Recognition of a D-alanyl carrier protein by a nanobody

The surface covered by the nanobody lay mainly along the C-terminal helix of the D-alanyl carrier protein of Streptococcus pneumoniae, and took in the start of the N-terminal helix and a tryptophan from a neighboring loop. All structures and binding effects described here were predicted by computation, and none was measured.

Target sequence: MDIKSEVIEIIDELFMEDVSDMMDEDLFDAGVLDSMGTVELIVEIENRFDIRVPVTEFGRDDWNTANKIIAGIVELQNA

Starting nanobody: QVQLQESGGGLVQAGGSLRLSCAASGNIGIILDSGWYRQAPGKEREFVAGIRFLGGIDYADSVKGRFTISRDNAKNTVYLQMNSLKPEDTAVYYCAVEELEIGDTLEELEYWGQGTQVTVSS

Computed backbone of the complex, before any changes:
């Protein structure tokens, strides 16, 4: 399963939201994600992709869309 | 589909400073890496400084402490502040970015600017 499909699945599993038609929309503004949900999302991403997300560098604007989350995962896997 | 425009180069005395800018334009997706490379006559292009999507920064050993990379994501612009310049820093400086295109597949695409000349006189 590719990164894009995994991210869509994670968001659906955690937040009961299908974001496949809103990959560039701000997830906080859409009500999909909040501060607590961000913590849950980071943990699931670390487990699914076997990476470590640097929480001190994780800003809301850097990861606030599904496509940005994908980009962050790509960057961390290439590290 | 992404065009990069460098600016800020020129002639400067040793010990001086310059600030390079690289503005991205066109149909810009997500930029994973942005950075600066340089090439002096008769030498291979070498890495100078880079900044990653999540903010990680790297410098070549030869410029650490003198050069600072930064970016303004709202302007799609990356900067290189060059202080304490030396004649050895004389080169054409190139901006490069890696863009992520997200469609049916993920593709990483590399774009380069045309370069800007930096000349440091002693």
């Amino acid at each position: 399963m590719d990164i894009k499909s995994e991210v869509i699945e994670i968001i659906d599993e955690l937040f009961m939201e299908d974001v496949s038609d809103m990959m560039d929309e701000d997830l906080f503004d859409a009500g999909v994600l909040d501060s607590m949900g961000t913590v849950e999302l980071i943990v699931e991403i670390e487990n699914r992709f076997d990476i470590r997300v640097p929480v001190t560098e994780f800003g809301r604007d850097d990861w606030n869309t599904a496509n940005k989350i994908i980009a962050g995962i790509v960057e961390l896997q290439n590290a | 589909q992404v065009q990069l425009q460098e600016s800020g180069g020129g002639l400067v005395q040793a010990g001086g400073s310059l600030r390079l800018s690289c503005a991205a334009s066109g149909n810009i997706g997500i930029i994973l890496d942005s950075g600066w490379y340089r090439q002096a006559p008769g030498k291979e292009r070498e890495f100078v400084a880079g900044i990653r999507f999540l903010g990680g920064i790297d410098y070549a050993d030869s410029v650490k402490g003198r050069f600072t990379i930064s970016r303004d994501n709202a302007k799609n612009t990356v900067y290189l502040q060059m202080n304490s310049l030396k004649p050895e820093d004389t080169a054409v400086y190139y901006c490069a970015v890696e863009e992520l295109e997200i469609g049916d597949t993920l593709e990483e695409l590399e774009y380069w600017g045309q370069g800007t000349q930096v000349t440091v006189s002693s």

Residues are numbered sequentially along each chain, without an antibody numbering scheme. On the target, the small A71 and G72 lay among the nonpolar I70, V74 and L76 and the polar N67, K68 and E75, with I3, K4 and W63 nearby. The nanobody reached this surface with its three binding loops, CDR1, CDR2 and CDR3. Each variant was made from, and compared with, the best design so far, called the reference. All substitutions were in the nanobody.

1. F to V at position 53, in CDR2, was strongly disfavored by the calculation. The phenylalanine ring had rested on the target's K68, A71 and G72, whereas the valine variant could not be placed reliably on the target. Alanine and glycine leave a helix surface open to a broad, flat side chain, and valine was probably too short to cover it.

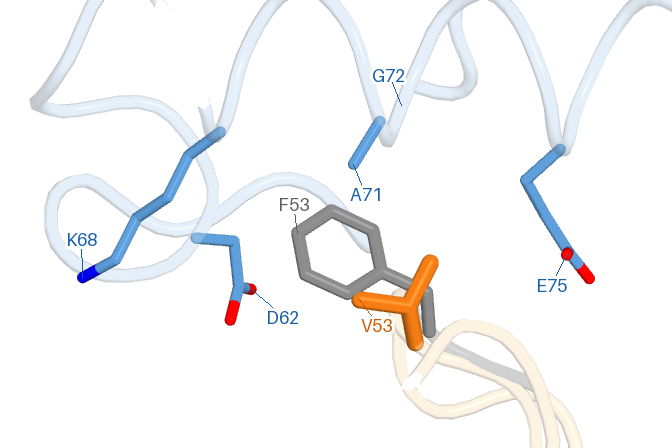
F to V at position 53 near target K68, A71 and G72, with the old side chain gray, the new one orange and target residues blue. Dashes in these pictures mark polar contacts in a single prediction; the discussion ignores those that don't recur across predictions.

2. I to T at position 102 together with E to W at position 108, both in CDR3, gave a large predicted loss. I102 had lain against the target's K4, N67 and I70, while E108 only grazed V74 and N78. No dependable binding arrangement emerged for the variant. Either the smaller, more polar threonine or the bulky tryptophan could have been responsible.

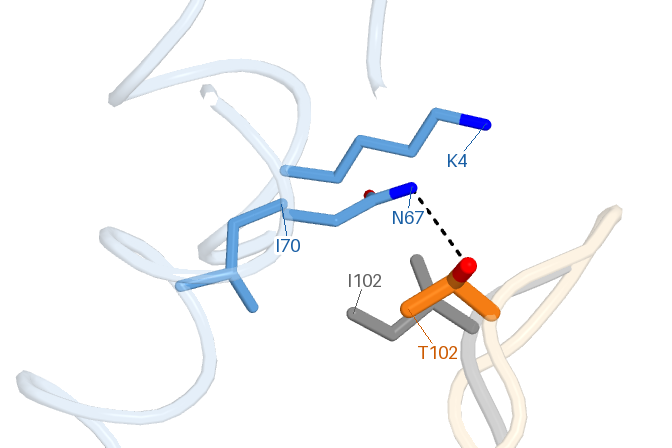
I to T at position 102, with target K4, N67 and I70.

3. L to R at position 32, in CDR1, made the nanobody much less likely to bind, by the model. Leucine had touched the target's A71, and with arginine the position of the nanobody became uncertain. A long, charged side chain was presumably a poor partner for an alanine methyl group, which offers nothing to replace the water around a charge.

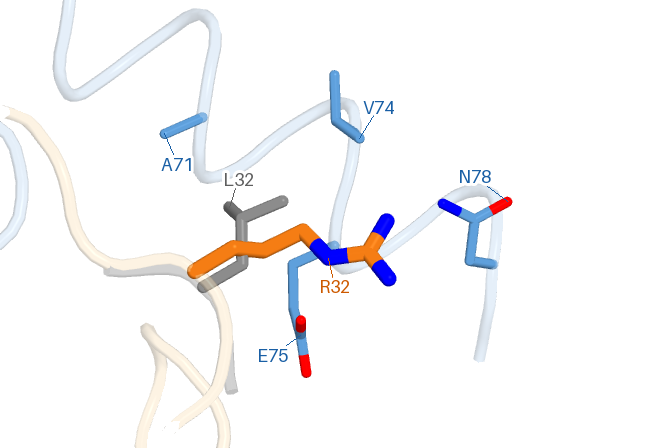
L to R at position 32, with target A71, V74 and E75.

4. L to I at position 54, in CDR2, left predicted affinity about the same, and the reference was kept. Leucine had contacted the target's W63 and L76. Isoleucine retained L76 and met F58, G72 and E75 in place of W63, while the nanobody's L100 and E108 gained contact with target V74. The longer set of contacts brought no evident advantage.

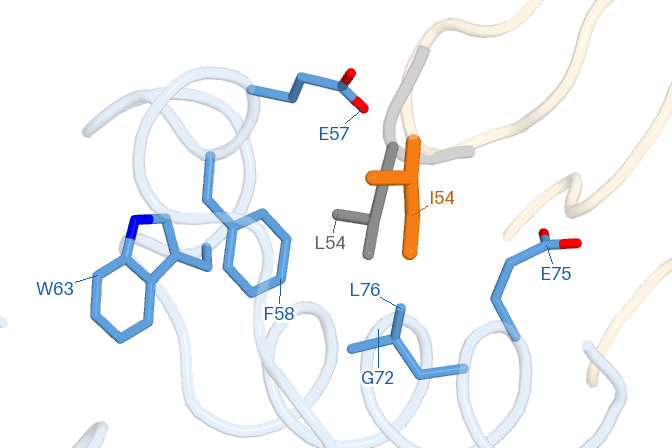
L to I at position 54, with target F58, W63, G72, E75 and L76.

5. L to H at position 54 was neither favored nor disfavored by the calculation, and leucine stayed. Histidine left the target's W63 and L76, lay against E57 and F58, and formed hydrogen bonds to E57 and E75. The nanobody's E108 again reached target V74. The new polar contacts may have roughly repaid the lost nonpolar ones.

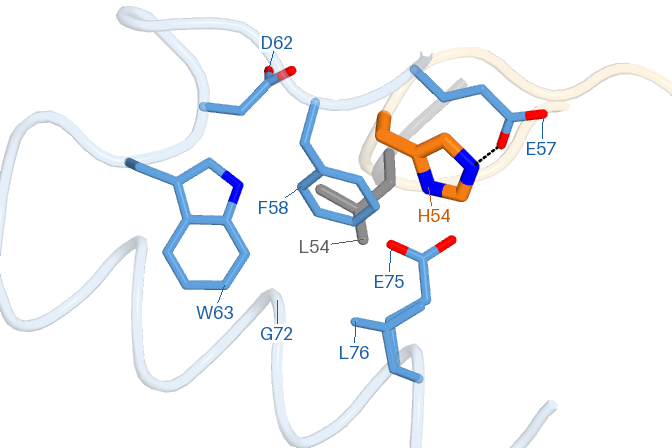
L to H at position 54, with target E57, F58, W63, E75 and L76.

6. I to R at position 102 was far inferior by the score. Isoleucine had fitted against the target's K4, N67 and I70, but the arginine variant had no trustworthy placement. The likely difficulty was a long, positively charged group at a site that combined nonpolar surface with the positive charge of K4.

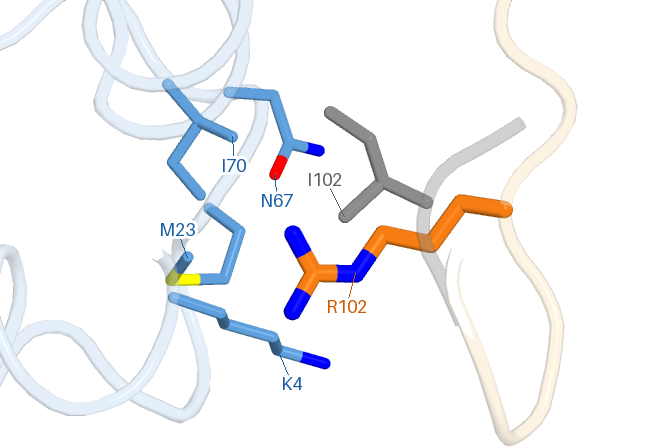
I to R at position 102, laid onto the earlier design's pose, with target K4, N67 and I70.

7. E to D at position 99, in CDR3, produced a predicted gain, and this variant became the reference. Neither residue made lasting contact with the target, so the contacts did not explain the result. Aspartate keeps the charge on a side chain one methylene shorter, which might have influenced the shape of the loop.

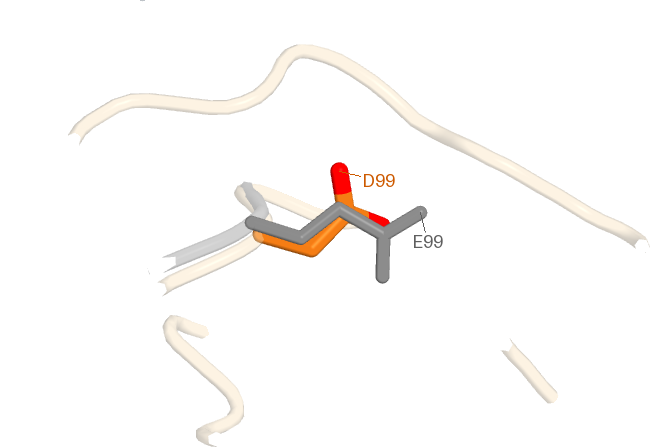
E to D at position 99, with no target residue close enough to be drawn.

8. With R to F at position 52, in CDR2, predicted affinity was lower. Arginine had lain along the target's E75, forming a salt bridge to its carboxylate and a hydrogen bond to its backbone. Phenylalanine only brushed that residue. The ring has neither a charge nor a hydrogen-bond donor, which plausibly accounted for the decline.

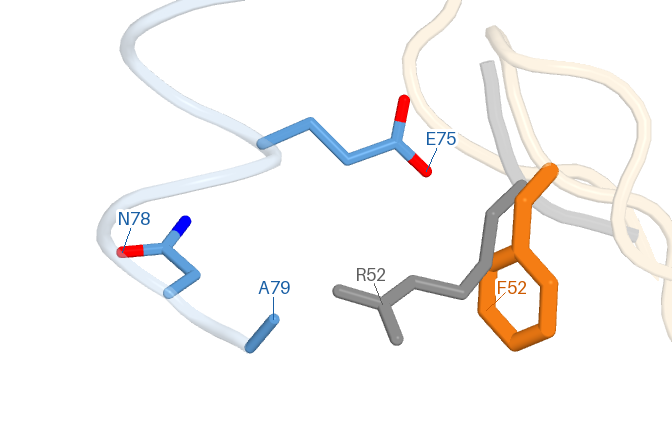
R to F at position 52, with target E75, N78 and A79.

9. I to F at position 30, in CDR1, combined with I to V at position 102, was disfavored by the calculation. F30 kept the target's N67 and A71 but lost K68. V102 lost K4 and I70 and scarcely reached N67. New contacts from the nanobody's L32 and E108 to target V74, and from L54 to target D62, evidently did not compensate. Both substituted sites had lost packing, so neither could be singled out.

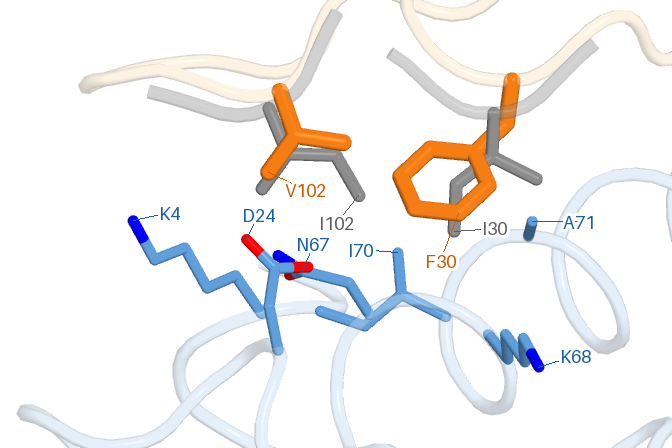
I to F at position 30 and I to V at position 102, with target K4, N67, K68, I70 and A71.

10. E to D at position 110, in CDR3, made binding more likely, by the model, and was carried into the reference alongside D99. Neither side chain touched the target consistently. The nanobody's E108 gained contact with target V74, but that contact had also appeared in variants that did not improve, so the cause remained unclear.

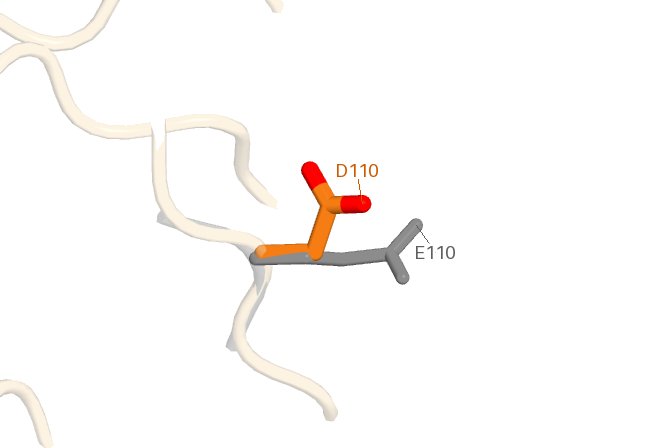
E to D at position 110, with no target residue close enough to be drawn.

11. A large predicted loss followed L to F at position 100, in CDR3. In the reference, leucine sat on the target's I70, A71 and V74, but with phenylalanine the model found no convincing way to seat the nanobody. Since both residues are nonpolar, shape was the likelier cause: the larger, rigid ring may not have fitted between loop and helix.

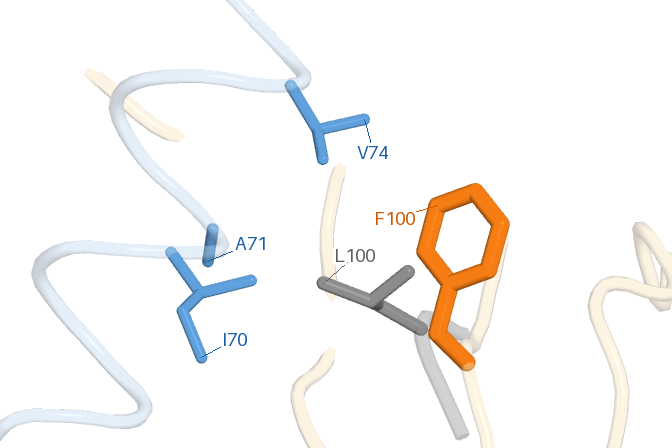
L to F at position 100, laid onto the earlier design's pose, with target I70, A71 and V74.

12. L to M at position 54 was inferior by the score. In the current reference, leucine contacted the target's E75 and L76 and made a backbone hydrogen bond to E75. Methionine preserved all of these and added W63, so the contacts gave no reason for the decline. The cost of ordering a more flexible side chain was one possibility.

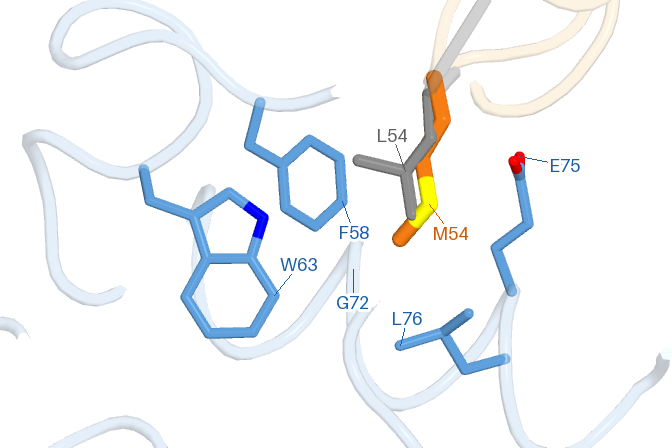
L to M at position 54, with target W63, E75 and L76.

13. For E to Y at position 108, predicted affinity was much lower. Glutamate had touched the target's V74 and hydrogen-bonded to N78, and tyrosine kept only the V74 contact. The nanobody's D33 also ceased to lie near the like charge of target E75, which should have been no disadvantage. These changes hardly explained so large an effect, though the bulky ring may have disturbed CDR3.

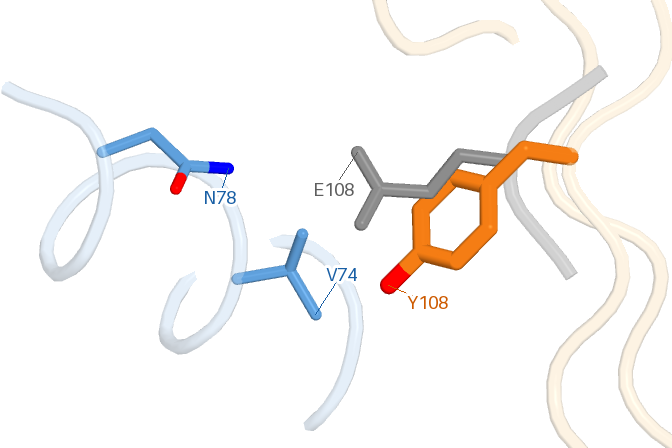
E to Y at position 108, with target V74 and N78.

14. D to R at position 33, in CDR1, together with E to T at position 98, in CDR3, was favored by the calculation, and both entered the reference. D33 had lain close to the target's negatively charged E75, while R33 made no persistent target contact. Position 98 had none before or after. The nanobody's E108 lost its contacts with target V74 and N78, which were therefore dispensable here. Relief of charge repulsion was a reasonable explanation, but neither substitution was tested alone.

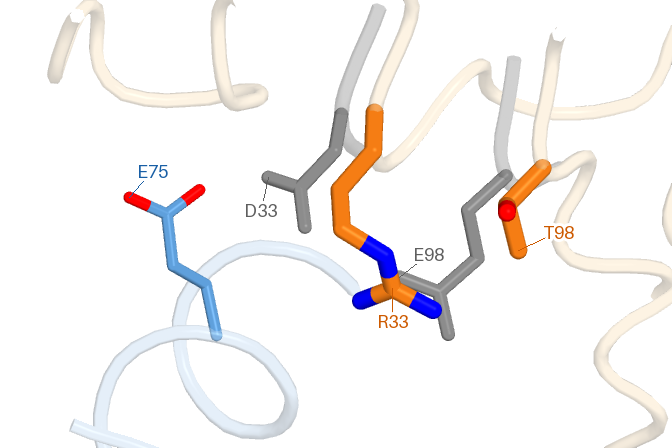
D to R at position 33 and E to T at position 98, with target E75.

15. I to M at position 102 left the nanobody less likely to bind, by the model. Methionine maintained contact with the target's N67 and I70 but lost K4. Nonpolar character alone was apparently insufficient, and the branched shape of isoleucine may have been better suited to spanning both helices.

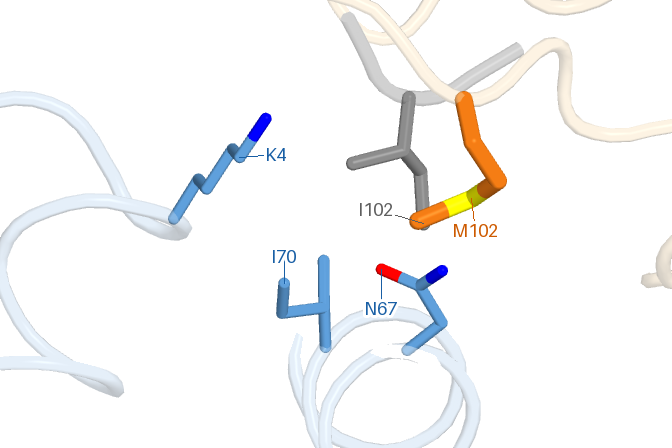
I to M at position 102, with target K4, N67 and I70.

16. L to F at position 32 brought no appreciable predicted change, and leucine was retained. Leucine by now contacted the target's A71 and V74, and phenylalanine kept both while extending to E75. This site appeared to have room for a larger nonpolar group without rewarding it.

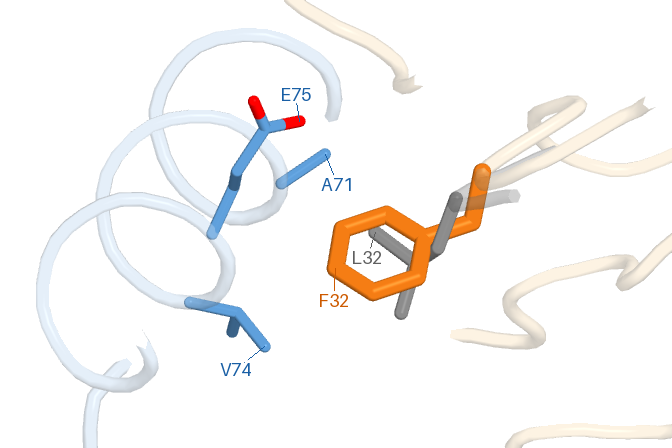
L to F at position 32, with target A71, V74 and E75.

17. L to S at position 32 resulted in a predicted loss. Serine gave up the target's A71 and V74 and made only glancing contact with E75. Taken with the arginine and phenylalanine variants, this suggested that the position needed a nonpolar side chain large enough to cover that patch.

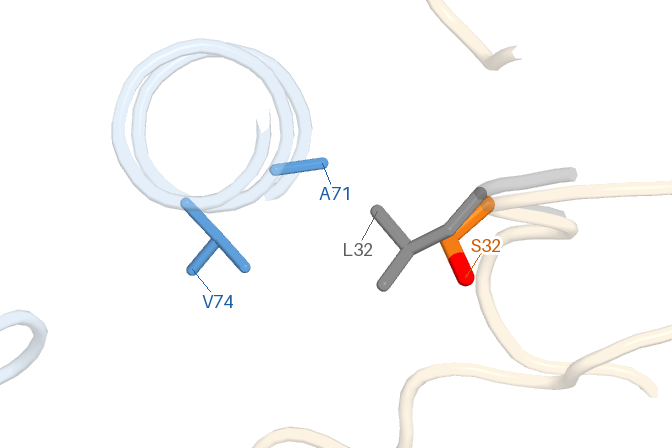
L to S at position 32, with target A71 and V74.

The best design overall was variant 14, which carried R33, T98, D99 and D110. It was far superior to the starting nanobody by the score, and its interface was modelled with confidence.

Final nanobody: QVQLQESGGGLVQAGGSLRLSCAASGNIGIILRSGWYRQAPGKEREFVAGIRFLGGIDYADSVKGRFTISRDNAKNTVYLQMNSLKPEDTAVYYCAVTDLEIGDTLEELDYWGQGTQVTVSS

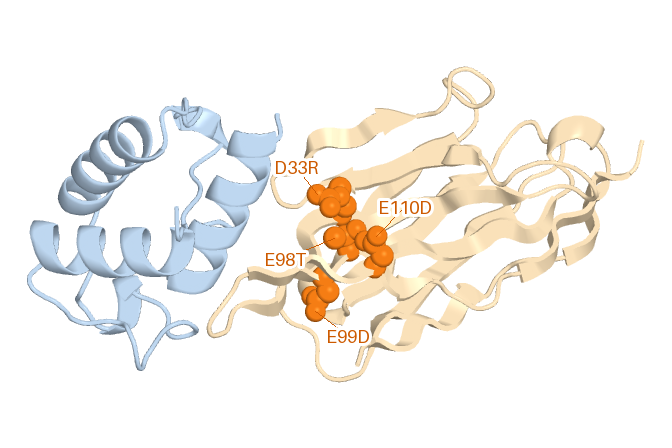
The whole final complex, with the target pale blue, the nanobody pale orange and the side chains that differ from the start as orange spheres.

On this target, the predictions favored well-fitted nonpolar side chains around A71. The nanobody's I30, L32, F53 and L100 all converged on that residue. Position 53 did better with an aromatic ring than with valine, position 100 with leucine than with a ring, and position 32 with either leucine or phenylalanine. Isoleucine was preferred at 102, against target K4, N67 and I70, supported by a backbone hydrogen bond from G103 to target K4 and by L106 on target I3 and I70. Position 54 accepted leucine, isoleucine or histidine, but fared worse with methionine.

At the target's E75, the predictions favored the salt bridge from R52, accompanied by backbone hydrogen bonds from F53 and L54, and possibly the absence of a nearby acid at 33. They argued against arginine at 32 or 102, serine at 32 and tyrosine at 108. Every retained substitution ended up without lasting target contact, so the predicted gains came from keeping the contacting side chains and adjusting the loop residues around them.